User: What is the target, and where does the antibody Fv sit on it?

Target sequence: MIQPRETVDVAAAPVLLHPIPNAAKILGVGRSTLYSLLDEGKLRSVYIGRRRLVPDAELKAFLARLSA

Starting Fv: VH: QVQLVQSGGEVKKPGASVKVSCKASGYTSTNYLMSWVRQAPGQGLEWMGWILNVYDITNYEQKFQGRVTMTTDTSTGTAYMELRSLTSDDTAVYYCARNDVTLGGKRQKEIKEVWGQGTTVTVSS VL: DIQLTQSPDSLAVSLGERATINCKSSQSLYDDFDDDNILAWYQQKPGQPPKLLIYWASTRASGVPDRFSGSGSGTDFTLTISSLQAEDVAVYYCQQTYNLTWTFGGGTKVDIK

A model of the two together, with the target as the first chain:
Amino acid sequence: MIQPRETVDVAAAPVLLHPIPNAAKILGVGRSTLYSLLDEGKLRSVYIGRRRLVPDAELKAFLARLSA
Amino acid sequence: QVQLVQSGGEVKKPGASVKVSCKASGYTSTNYLMSWVRQAPGQGLEWMGWILNVYDITNYEQKFQGRVTMTTDTSTGTAYMELRSLTSDDTAVYYCARNDVTLGGKRQKEIKEVWGQGTTVTVSS
Amino acid sequence: DIQLTQSPDSLAVSLGERATINCKSSQSLYDDFDDDNILAWYQQKPGQPPKLLIYWASTRASGVPDRFSGSGSGTDFTLTISSLQAEDVAVYYCQQTYNLTWTFGGGTKVDIK
């Protein structure tokens, strides 16, 4: 089970949009697991130009689904 | 042909607010990142922040936190930047710049960044 | 915070000669997931908005002439105009978006000698 990382303080660092490496770090998963989640649509992402990013709300929603 | 058309220039007194509009035309896509950049006379480019309309996410440059609000109106294709508590240091040309956003993991085949023509804001007593 | 330092502040180059502009970042702009450097170059002429020339260090934007090229990686980047034309008189800015904020360099004014 993936647990949220409380070391990312939204109030102190209001990062609402994450590069792929940061999203993997927050979820505590490896690169291949993260790409599986993205490719399967279990974790939503956006492209700005060619750069793929994960909205923080999607990370939080994903984690909430795991604890349900 | 796609373009961004900004509202006309404004003259403001210190302490007032200004709200600059940036209207997109010729676009078929509705999801975007709108960045706001200003340039004081004879100076370089200064980023103020951006808004990602699809998640209503804003990211403001630290010096503008608390003074700036960026919003979008998807029904009109218009983005807005409001800067409050103006001083003479806020005299500048204000630009909007749009980058299209793709949802669901689909990558754009062409990348095009479009800039508005600029809006001159003059703050004088 | 990521700072970008451009050099020189200005340069004058004869028509048809090479112009070289440098940009140094206070930290690496290399994204090892995509193997890309998240640095762009802009051209700005008087009274006009900036125009994107190069993104991801070395990729020319659509419609940008071949005489413009970008190179470098990590912290050190270069814009080269291989044969300066009259219409290339402008101020050039480097820009990073690595940390999702936008930082511009101070600009380099290019003139004809």
């Amino acid at each position: 089970m993936i647990q949220p990382r409380e070391t990312v303080d939204v109030a102190a660092a209001p990062v609402l949009l994450h590069p792929i490496p940061n999203a993997a770090k927050i979820l505590g998963v490896g690169r291949s697991t993260l790409y599986s989640l993205l490719d399967e649509g279990k974790l939503r992402s956006v492209y700005i130009g060619r750069r793929r990013l994960v909205p923080d709300a999607e990370l939080k929603a994903f984690l909430a689904r795991l604890s349900a | 042909q796609v373009q961004l058309v900004q509202s006309g220039g404004e003259v403001k007194k210190p302490g007032a607010s200004v709200k600059v509009s940036c209207k997109a035309s010729g676009y078929t896509s509705t999801n975007y990142l709108m960045s706001w950049v200003r340039q004081a006379p004879g100076q370089g480019l200064e980023w103020m922040g951006w808004i990602l309309n699809v998640y209503d996410i804003t990211n403001y440059e630290q010096k503008f936190q608390g003074r700036v609000t960026m919003t979008t109106d998807t029904s009109t294709g218009t983005a807005y930047m409001e800067l409050r508590s103006l001083t003479s240091d806020d005299t500048a040309v204000y630009y909007c710049a749009r980058n299209d956003v793709t949802l669901g993991g689909k990558r754009q085949k062409e990348i095009k960044e479009v800039w508005g023509q600029g809006t001159t804001v003059t703050v004088s007593s | 915070d990521i700072q970008l330092t451009q050099s020189p502040d200005s340069l004058a180059v004869s028509l048809g000669e090479r112009a070289t502009i440098n940009c140094k970042s206070s930290q690496s702009l290399y994204d090892d997931f995509d193997d890309d450097n998240i640095l762009a170059w802009y051209q700005q002429k008087p009274g006009q908005p900036p125009k994107l020339l190069i993104y991801w260090a070395s990729t020319r934007a659509s419609g940008v002439p071949d005489r413009f090229s970008g190179s470098g990686s990590g912290t050190d980047f270069t814009l080269t105009i291989s044969s300066l034309q009259a219409e290339d008189v402008a101020v050039y800015y480097c820009q990073q978006t690595y940390n999702l904020t936008w930082t511009f360099g101070g600009g380099t004014k290019v003139d004809i000698k």

Reply: It is an excisionase family DNA-binding protein from Hyphomicrobiales. The site covers the strands and loops from Arg44 to Pro55, along with Leu16, Leu17 and a helical patch of Ile20, Pro21, Arg31 and Tyr35. All structures and changes in binding described here are predicted, not measured.

Binder residues are marked heavy or light, and the rest are the target's. Numbering runs sequentially along each chain.

User: Light Thr97 in CDR-L3 grazes Arg51. Should the light T97F variant be considered a downgrade from the start?

Reply: No, it is predicted to be a lateral move. The new ring lies against Ile48 and Arg51, while heavy Val101 reaches Ile48 and light Tyr55 reaches Arg50. The extra contact brings no evident benefit, so the change is not kept.

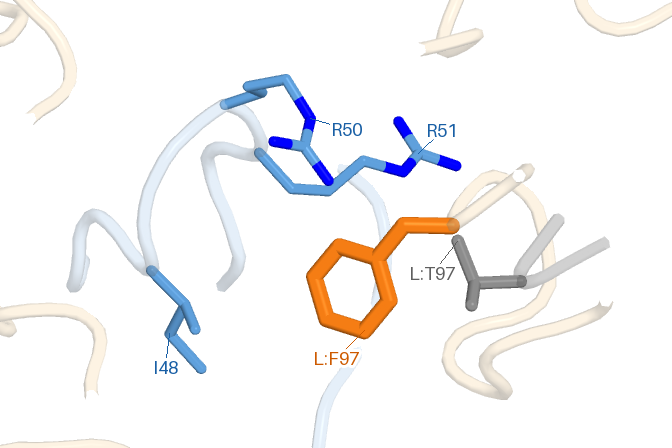
Light T97F, with the old side chain gray, the new one orange, and target Ile48, Arg50 and Arg51 blue. The close-ups each come from a single predicted structure, whose polar contacts are dashed; some don't hold up in repeat predictions, and the text doesn't count them.

User: Heavy Leu33 in CDR-H1 rests on Ile48. Might heavy L33M bind more poorly?

Reply: Yes, poorer binding is expected. Methionine still meets Ile48, and light Asp32 gains a salt bridge to Arg31, but heavy Leu52 leaves Leu17 and heavy Tyr55 loses its hydrogen bond to Glu58. The longer side chain may unsettle neighboring CDR-H2.

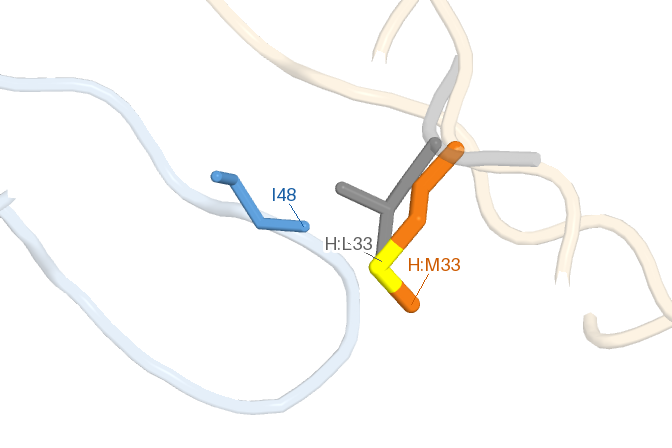
Heavy L33M beside target Ile48.

User: Heavy Trp50 in CDR-H2 lies against Leu17. Evaluate the effect of heavy W50L on affinity.

Reply: Predicted affinity falls sharply. The variant cannot be placed reliably on the target, so its contacts are unknown. Leucine is also hydrophobic, which suggests that the size or shape of the indole matters.

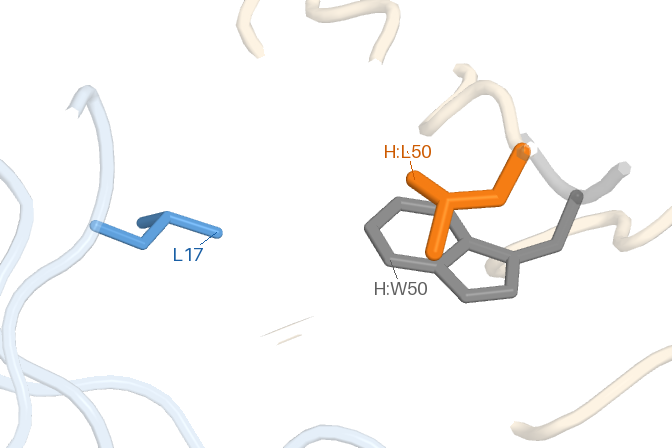
Heavy W50L with target Leu17.

User: Heavy Gln108 in CDR-H3 brushes Tyr47 and Gly49. Estimate whether heavy Q108I improves, impairs or maintains binding.

Reply: It likely maintains binding in the predictions. Isoleucine settles against Tyr47, but that nonpolar contact seems to add little.

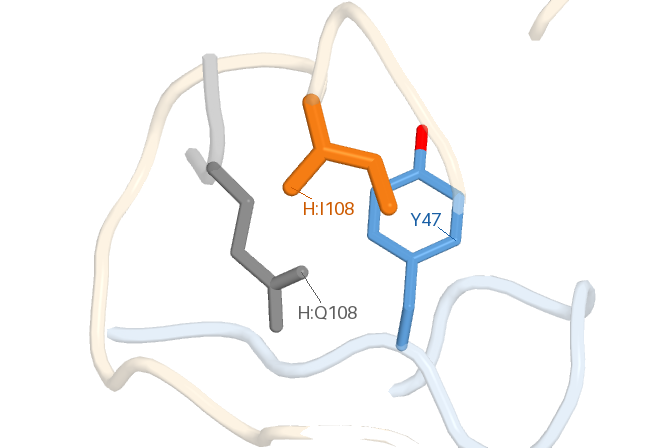
Heavy Q108I near target Tyr47, with the old binder laid onto the new pose.

User: Heavy Thr102 in CDR-H3 shares a backbone-to-backbone hydrogen bond with Tyr47. Verdict on heavy T102N?

Reply: Neutral, as modelled. Asparagine loses that bond and only skims Ser45 and Val46. Heavy Leu52 also leaves Leu17, and heavy Arg107 leaves Tyr47. New contacts may compensate: heavy Trp50 with Ile48, heavy Tyr55 with Ala57, and heavy Leu103 with Arg44.

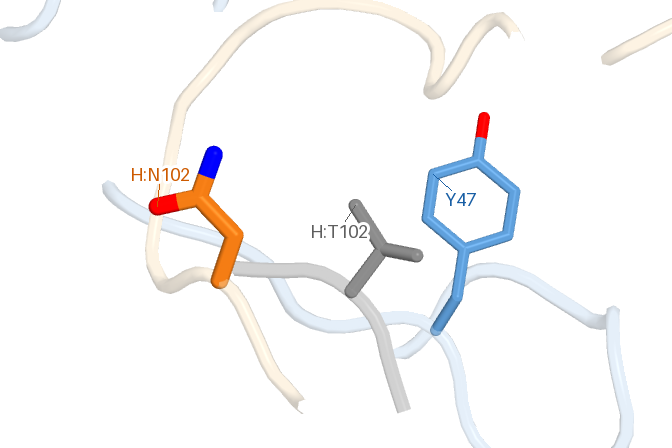
Heavy T102N beside target Tyr47.

User: Heavy Gly105 in CDR-H3 lightly touches Ser45, Tyr47 and Arg52. Is heavy G105F a downgrade?

Reply: No, the prediction is about level. The new residue makes a backbone hydrogen bond to Arg52, but its ring finds no steady packing, which may be why the bulk earns nothing.

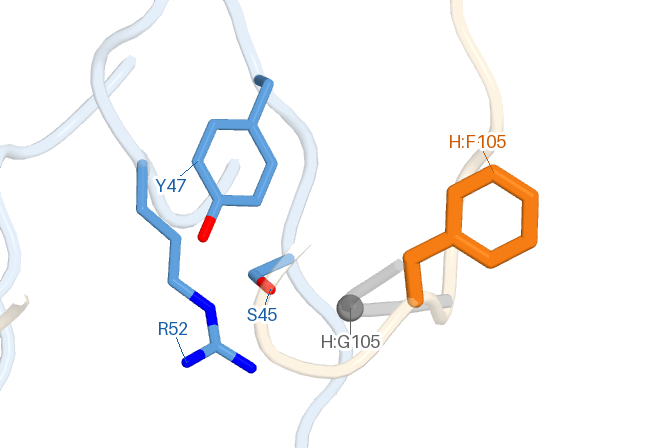
Heavy G105F with target Ser45, Tyr47 and Arg52.

User: Heavy Ile57 in CDR-H2 covers Leu16 and Leu17. Might heavy I57S weaken binding?

Reply: Yes, weaker binding is predicted. Serine holds no lasting contact, and the bond from heavy Tyr55 to Glu58 goes too. Heavy Val101 gains Ile48 and light Asp32 forms a salt bridge with Arg31, but these apparently cannot replace a hydrophobic side chain against two leucines.

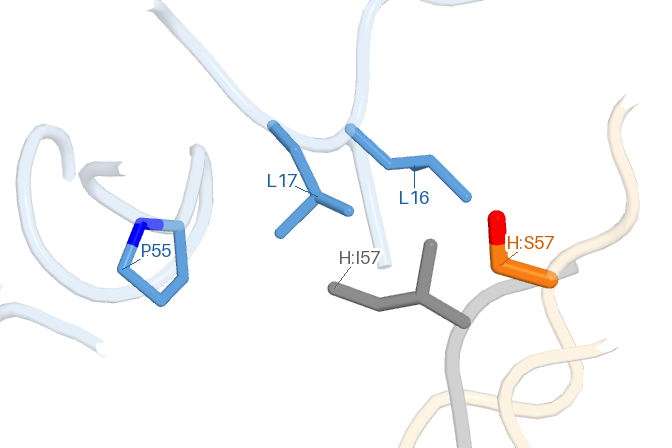
Heavy I57S with target Leu16, Leu17 and Pro55.

User: Next door, heavy Thr58 has no stable contact with the target. How does heavy T58V affect affinity?

Reply: There is no discernible effect on computed affinity. Valine is similar in size and makes no steady contact either. The starting Fv remains the best design so far.

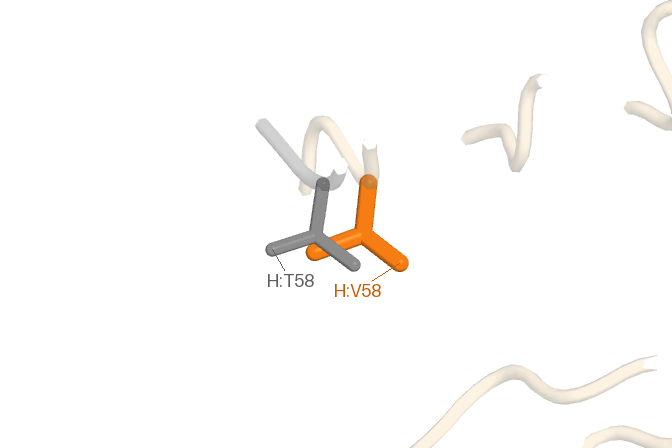
Heavy T58V, with no target residue close enough to draw.

User: Heavy Gly104 in CDR-H3 pairs its backbone with that of Ser45. Does heavy G104K improve, impair or maintain binding?

Reply: It is predicted to improve binding, and it is carried forward. Lysine keeps that hydrogen bond and adds another backbone bond to Ser45. The pose shifts, bringing heavy Trp50 onto Ile48 and heavy Leu103 onto Arg44 and Glu58, while heavy Arg107 eases off Tyr47. The lysine forms no salt bridge, so the gain may come from replacing a flexible glycine and steadying the loop.

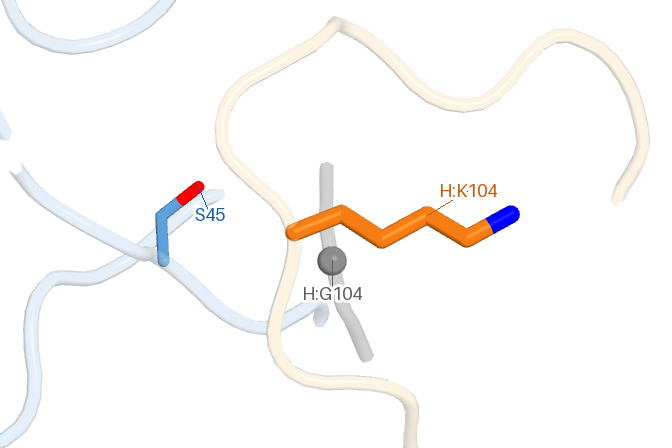
Heavy G104K beside target Ser45.

User: In that design, heavy Tyr55 in CDR-H2 rests on Pro55. Verdict on heavy Y55L?

Reply: Detrimental, by prediction. Leucine loses Pro55 and only grazes Leu17. Aromatic rings often stack well on proline, and a branched side chain probably cannot offer the same flat face.

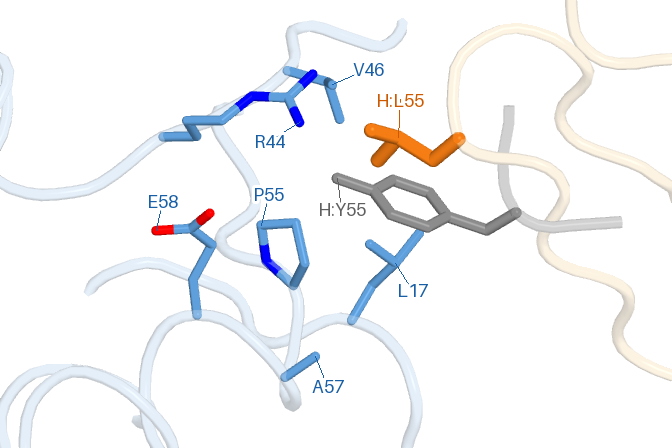
Heavy Y55L among target Leu17, Arg44, Val46, Pro55, Ala57 and Glu58.

User: Would heavy Y55R, replacing the same ring on Pro55, be a downgrade from the best design so far?

Reply: Yes, a large predicted downgrade. Arginine finds no steady partner, and other contacts disappear: heavy Leu52 with Ile48, heavy Ile57 with Leu17, and heavy Leu103 with Glu58. A flexible, charged chain seems a poor substitute for the ring, even with Glu58 nearby.

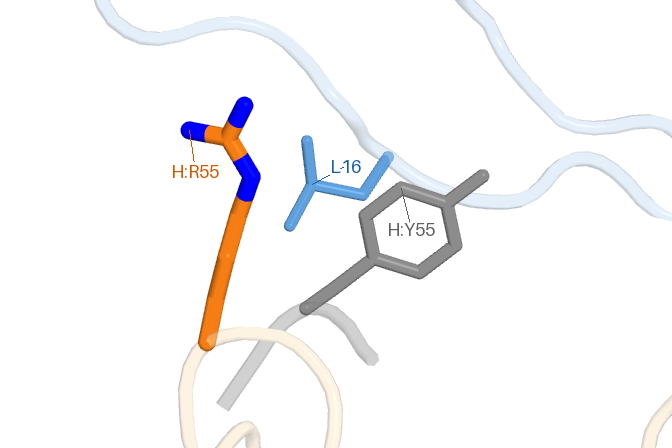
Heavy Y55R near target Leu16, with the old binder laid onto the new pose.

User: Heavy Leu52 in CDR-H2 now sits against Ile48. Might heavy L52Q bind more poorly?

Reply: Yes, far poorer binding is expected. No trustworthy pose emerges, but a polar amide plausibly fits badly among Leu17, Val46 and Ile48, whose side chains offer it no hydrogen bonds.

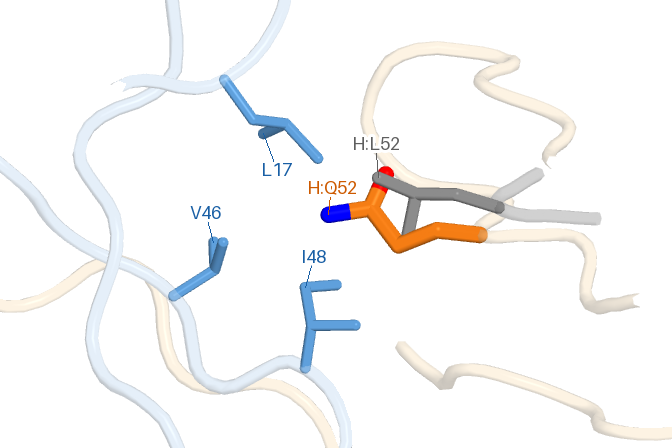
Heavy L52Q with target Leu17, Val46 and Ile48.

User: Heavy Arg107 in CDR-H3 now only brushes Tyr47 and Arg52. Evaluate the effect of heavy R107P on affinity.

Reply: Predicted affinity increases, making heavy G104K/R107P the best design so far. Proline nestles against Tyr47 and Arg50, and the pose shifts again. Heavy Tyr55 gains contact with Arg44 and Ser45, including a hydrogen bond to the Ser45 backbone, while heavy Leu33, heavy Trp50 and heavy Leu52 all leave Ile48. Proline may help by stiffening the loop, or by removing a positive charge near the target's arginines.

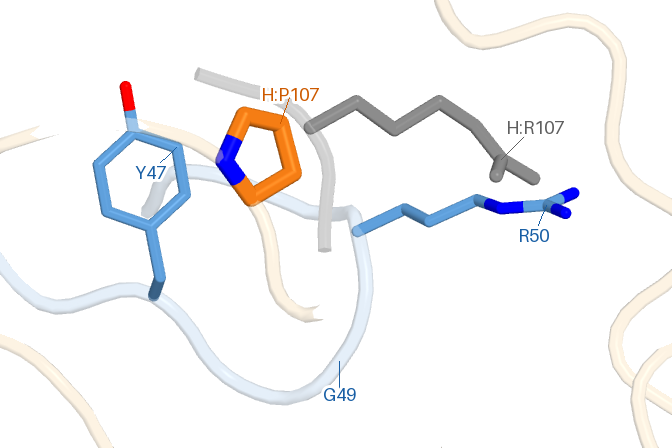
Heavy R107P with target Tyr47, Gly49 and Arg50, the old binder laid onto the new pose.

User: Light Thr101 in CDR-L3 makes no lasting target contact. Estimate whether light T101D improves, impairs or maintains binding.

Reply: It is expected to maintain binding. Aspartate does not engage the target either, so its charge presumably goes unused. Heavy Ile57 loses contact with Pro55 at no apparent cost.

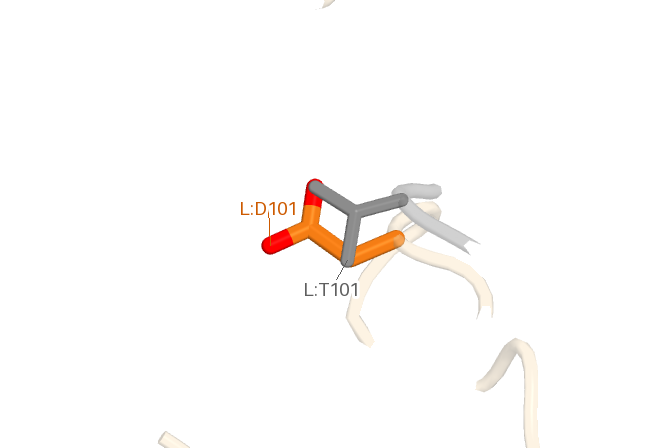
Light T101D, with no target residue near enough to show.

User: Light Tyr98 in CDR-L3 hydrogen-bonds to Arg51 through its backbone. Verdict on light Y98F?

Reply: Neutral in the predictions. Phenylalanine keeps the backbone bond, so the hydroxyl appears dispensable.

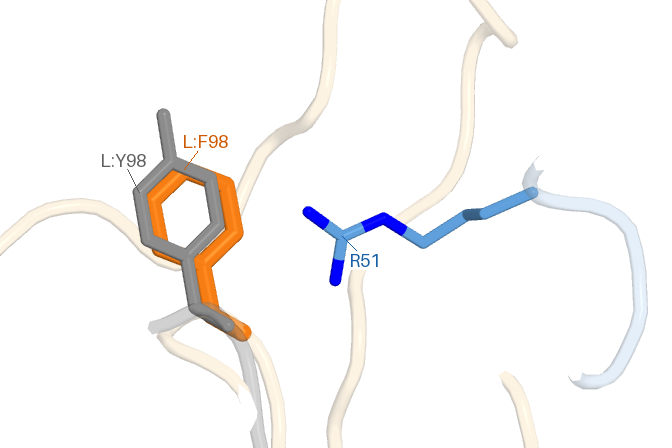
Light Y98F beside target Arg51.

User: Heavy Gln108 now lies against Gly49, bonding to its backbone through both main chain and side chain. Should heavy Q108L count as a downgrade?

Reply: No, it is computed to be essentially a lateral move, and it is not kept. Leucine gives up all those contacts, while heavy Leu33 regains Ile48 and light Phe33 regains Tyr35. These gains may offset the loss, or the Gly49 bonds may be worth little.

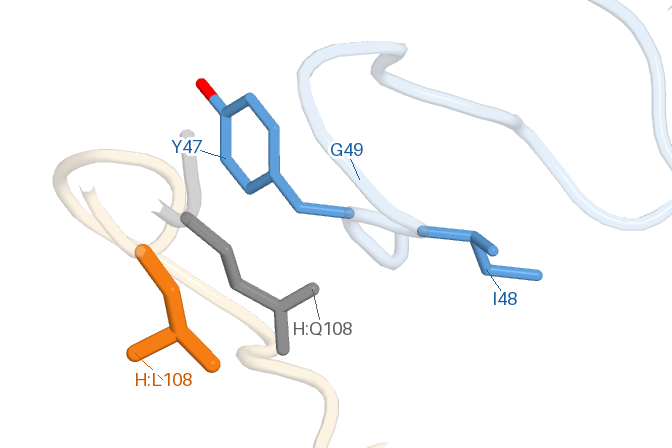
Heavy Q108L with target Tyr47, Ile48 and Gly49.

User: Heavy Tyr55 now touches Arg44, Ser45, Val46 and Pro55, and bonds to the Ser45 backbone. Might heavy Y55S bind more poorly?

Reply: Yes, much poorer binding is predicted, with no reliable pose to inspect. Serine retains a hydroxyl but lacks the ring's reach and surface. Together with the leucine and arginine variants, this suggests that the aromatic ring matters.

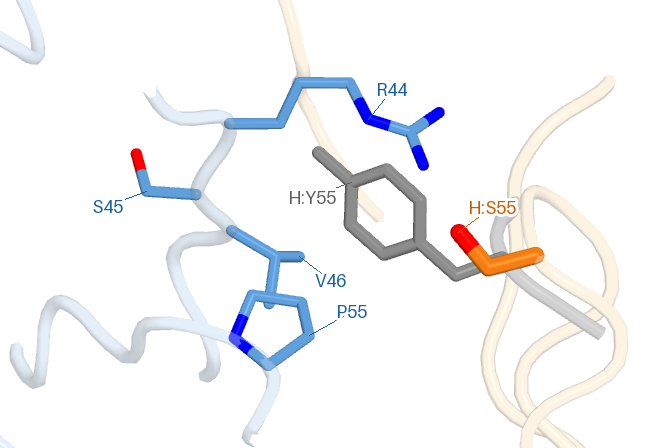
Heavy Y55S laid onto the earlier design's pose, with target Arg44, Ser45, Val46 and Pro55.

User: Which design is best overall?

Reply: Heavy G104K/R107P, which is predicted to bind far better than the start. Confidence in its modelled interface is moderate.

Its sequence: VH: QVQLVQSGGEVKKPGASVKVSCKASGYTSTNYLMSWVRQAPGQGLEWMGWILNVYDITNYEQKFQGRVTMTTDTSTGTAYMELRSLTSDDTAVYYCARNDVTLKGKPQKEIKEVWGQGTTVTVSS VL: DIQLTQSPDSLAVSLGERATINCKSSQSLYDDFDDDNILAWYQQKPGQPPKLLIYWASTRASGVPDRFSGSGSGTDFTLTISSLQAEDVAVYYCQQTYNLTWTFGGGTKVDIK

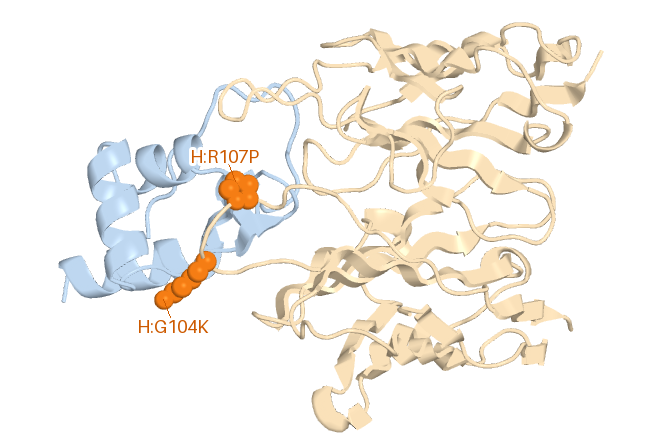
The whole final complex, target pale blue and binder pale orange, with the heavy G104K/R107P side chains as orange spheres.

User: What does this target want from a binder?

Reply: The predictions favor a hydrophobic, aromatic CDR-H2: heavy Trp50 on Leu17, heavy Leu52 on Leu17 and Val46, heavy Ile57 on Leu16 and Pro55, and heavy Tyr55 across Arg44 to Val46 and Pro55.

They also favor a CDR-H3 that bonds to Tyr47 through its backbone and sets the nonpolar heavy Val101 and heavy Leu103 on Val46. Both improvements lie in this loop, lysine at heavy 104 and then proline at heavy 107, and may act through its shape.

The light chain meets Arg51 and Arg50 with salt bridges from light Asp31 and light Asp36, and the helical patch with light Phe33, though no variant tests those positions.

The predictions argue against shrinking heavy Trp50, putting polar residues at heavy 52 or 57, removing the ring at heavy 55, or swapping heavy Leu33 for methionine. Adding hydrophobic side chains at light 97, heavy 105 or heavy 108 brings no predicted gain.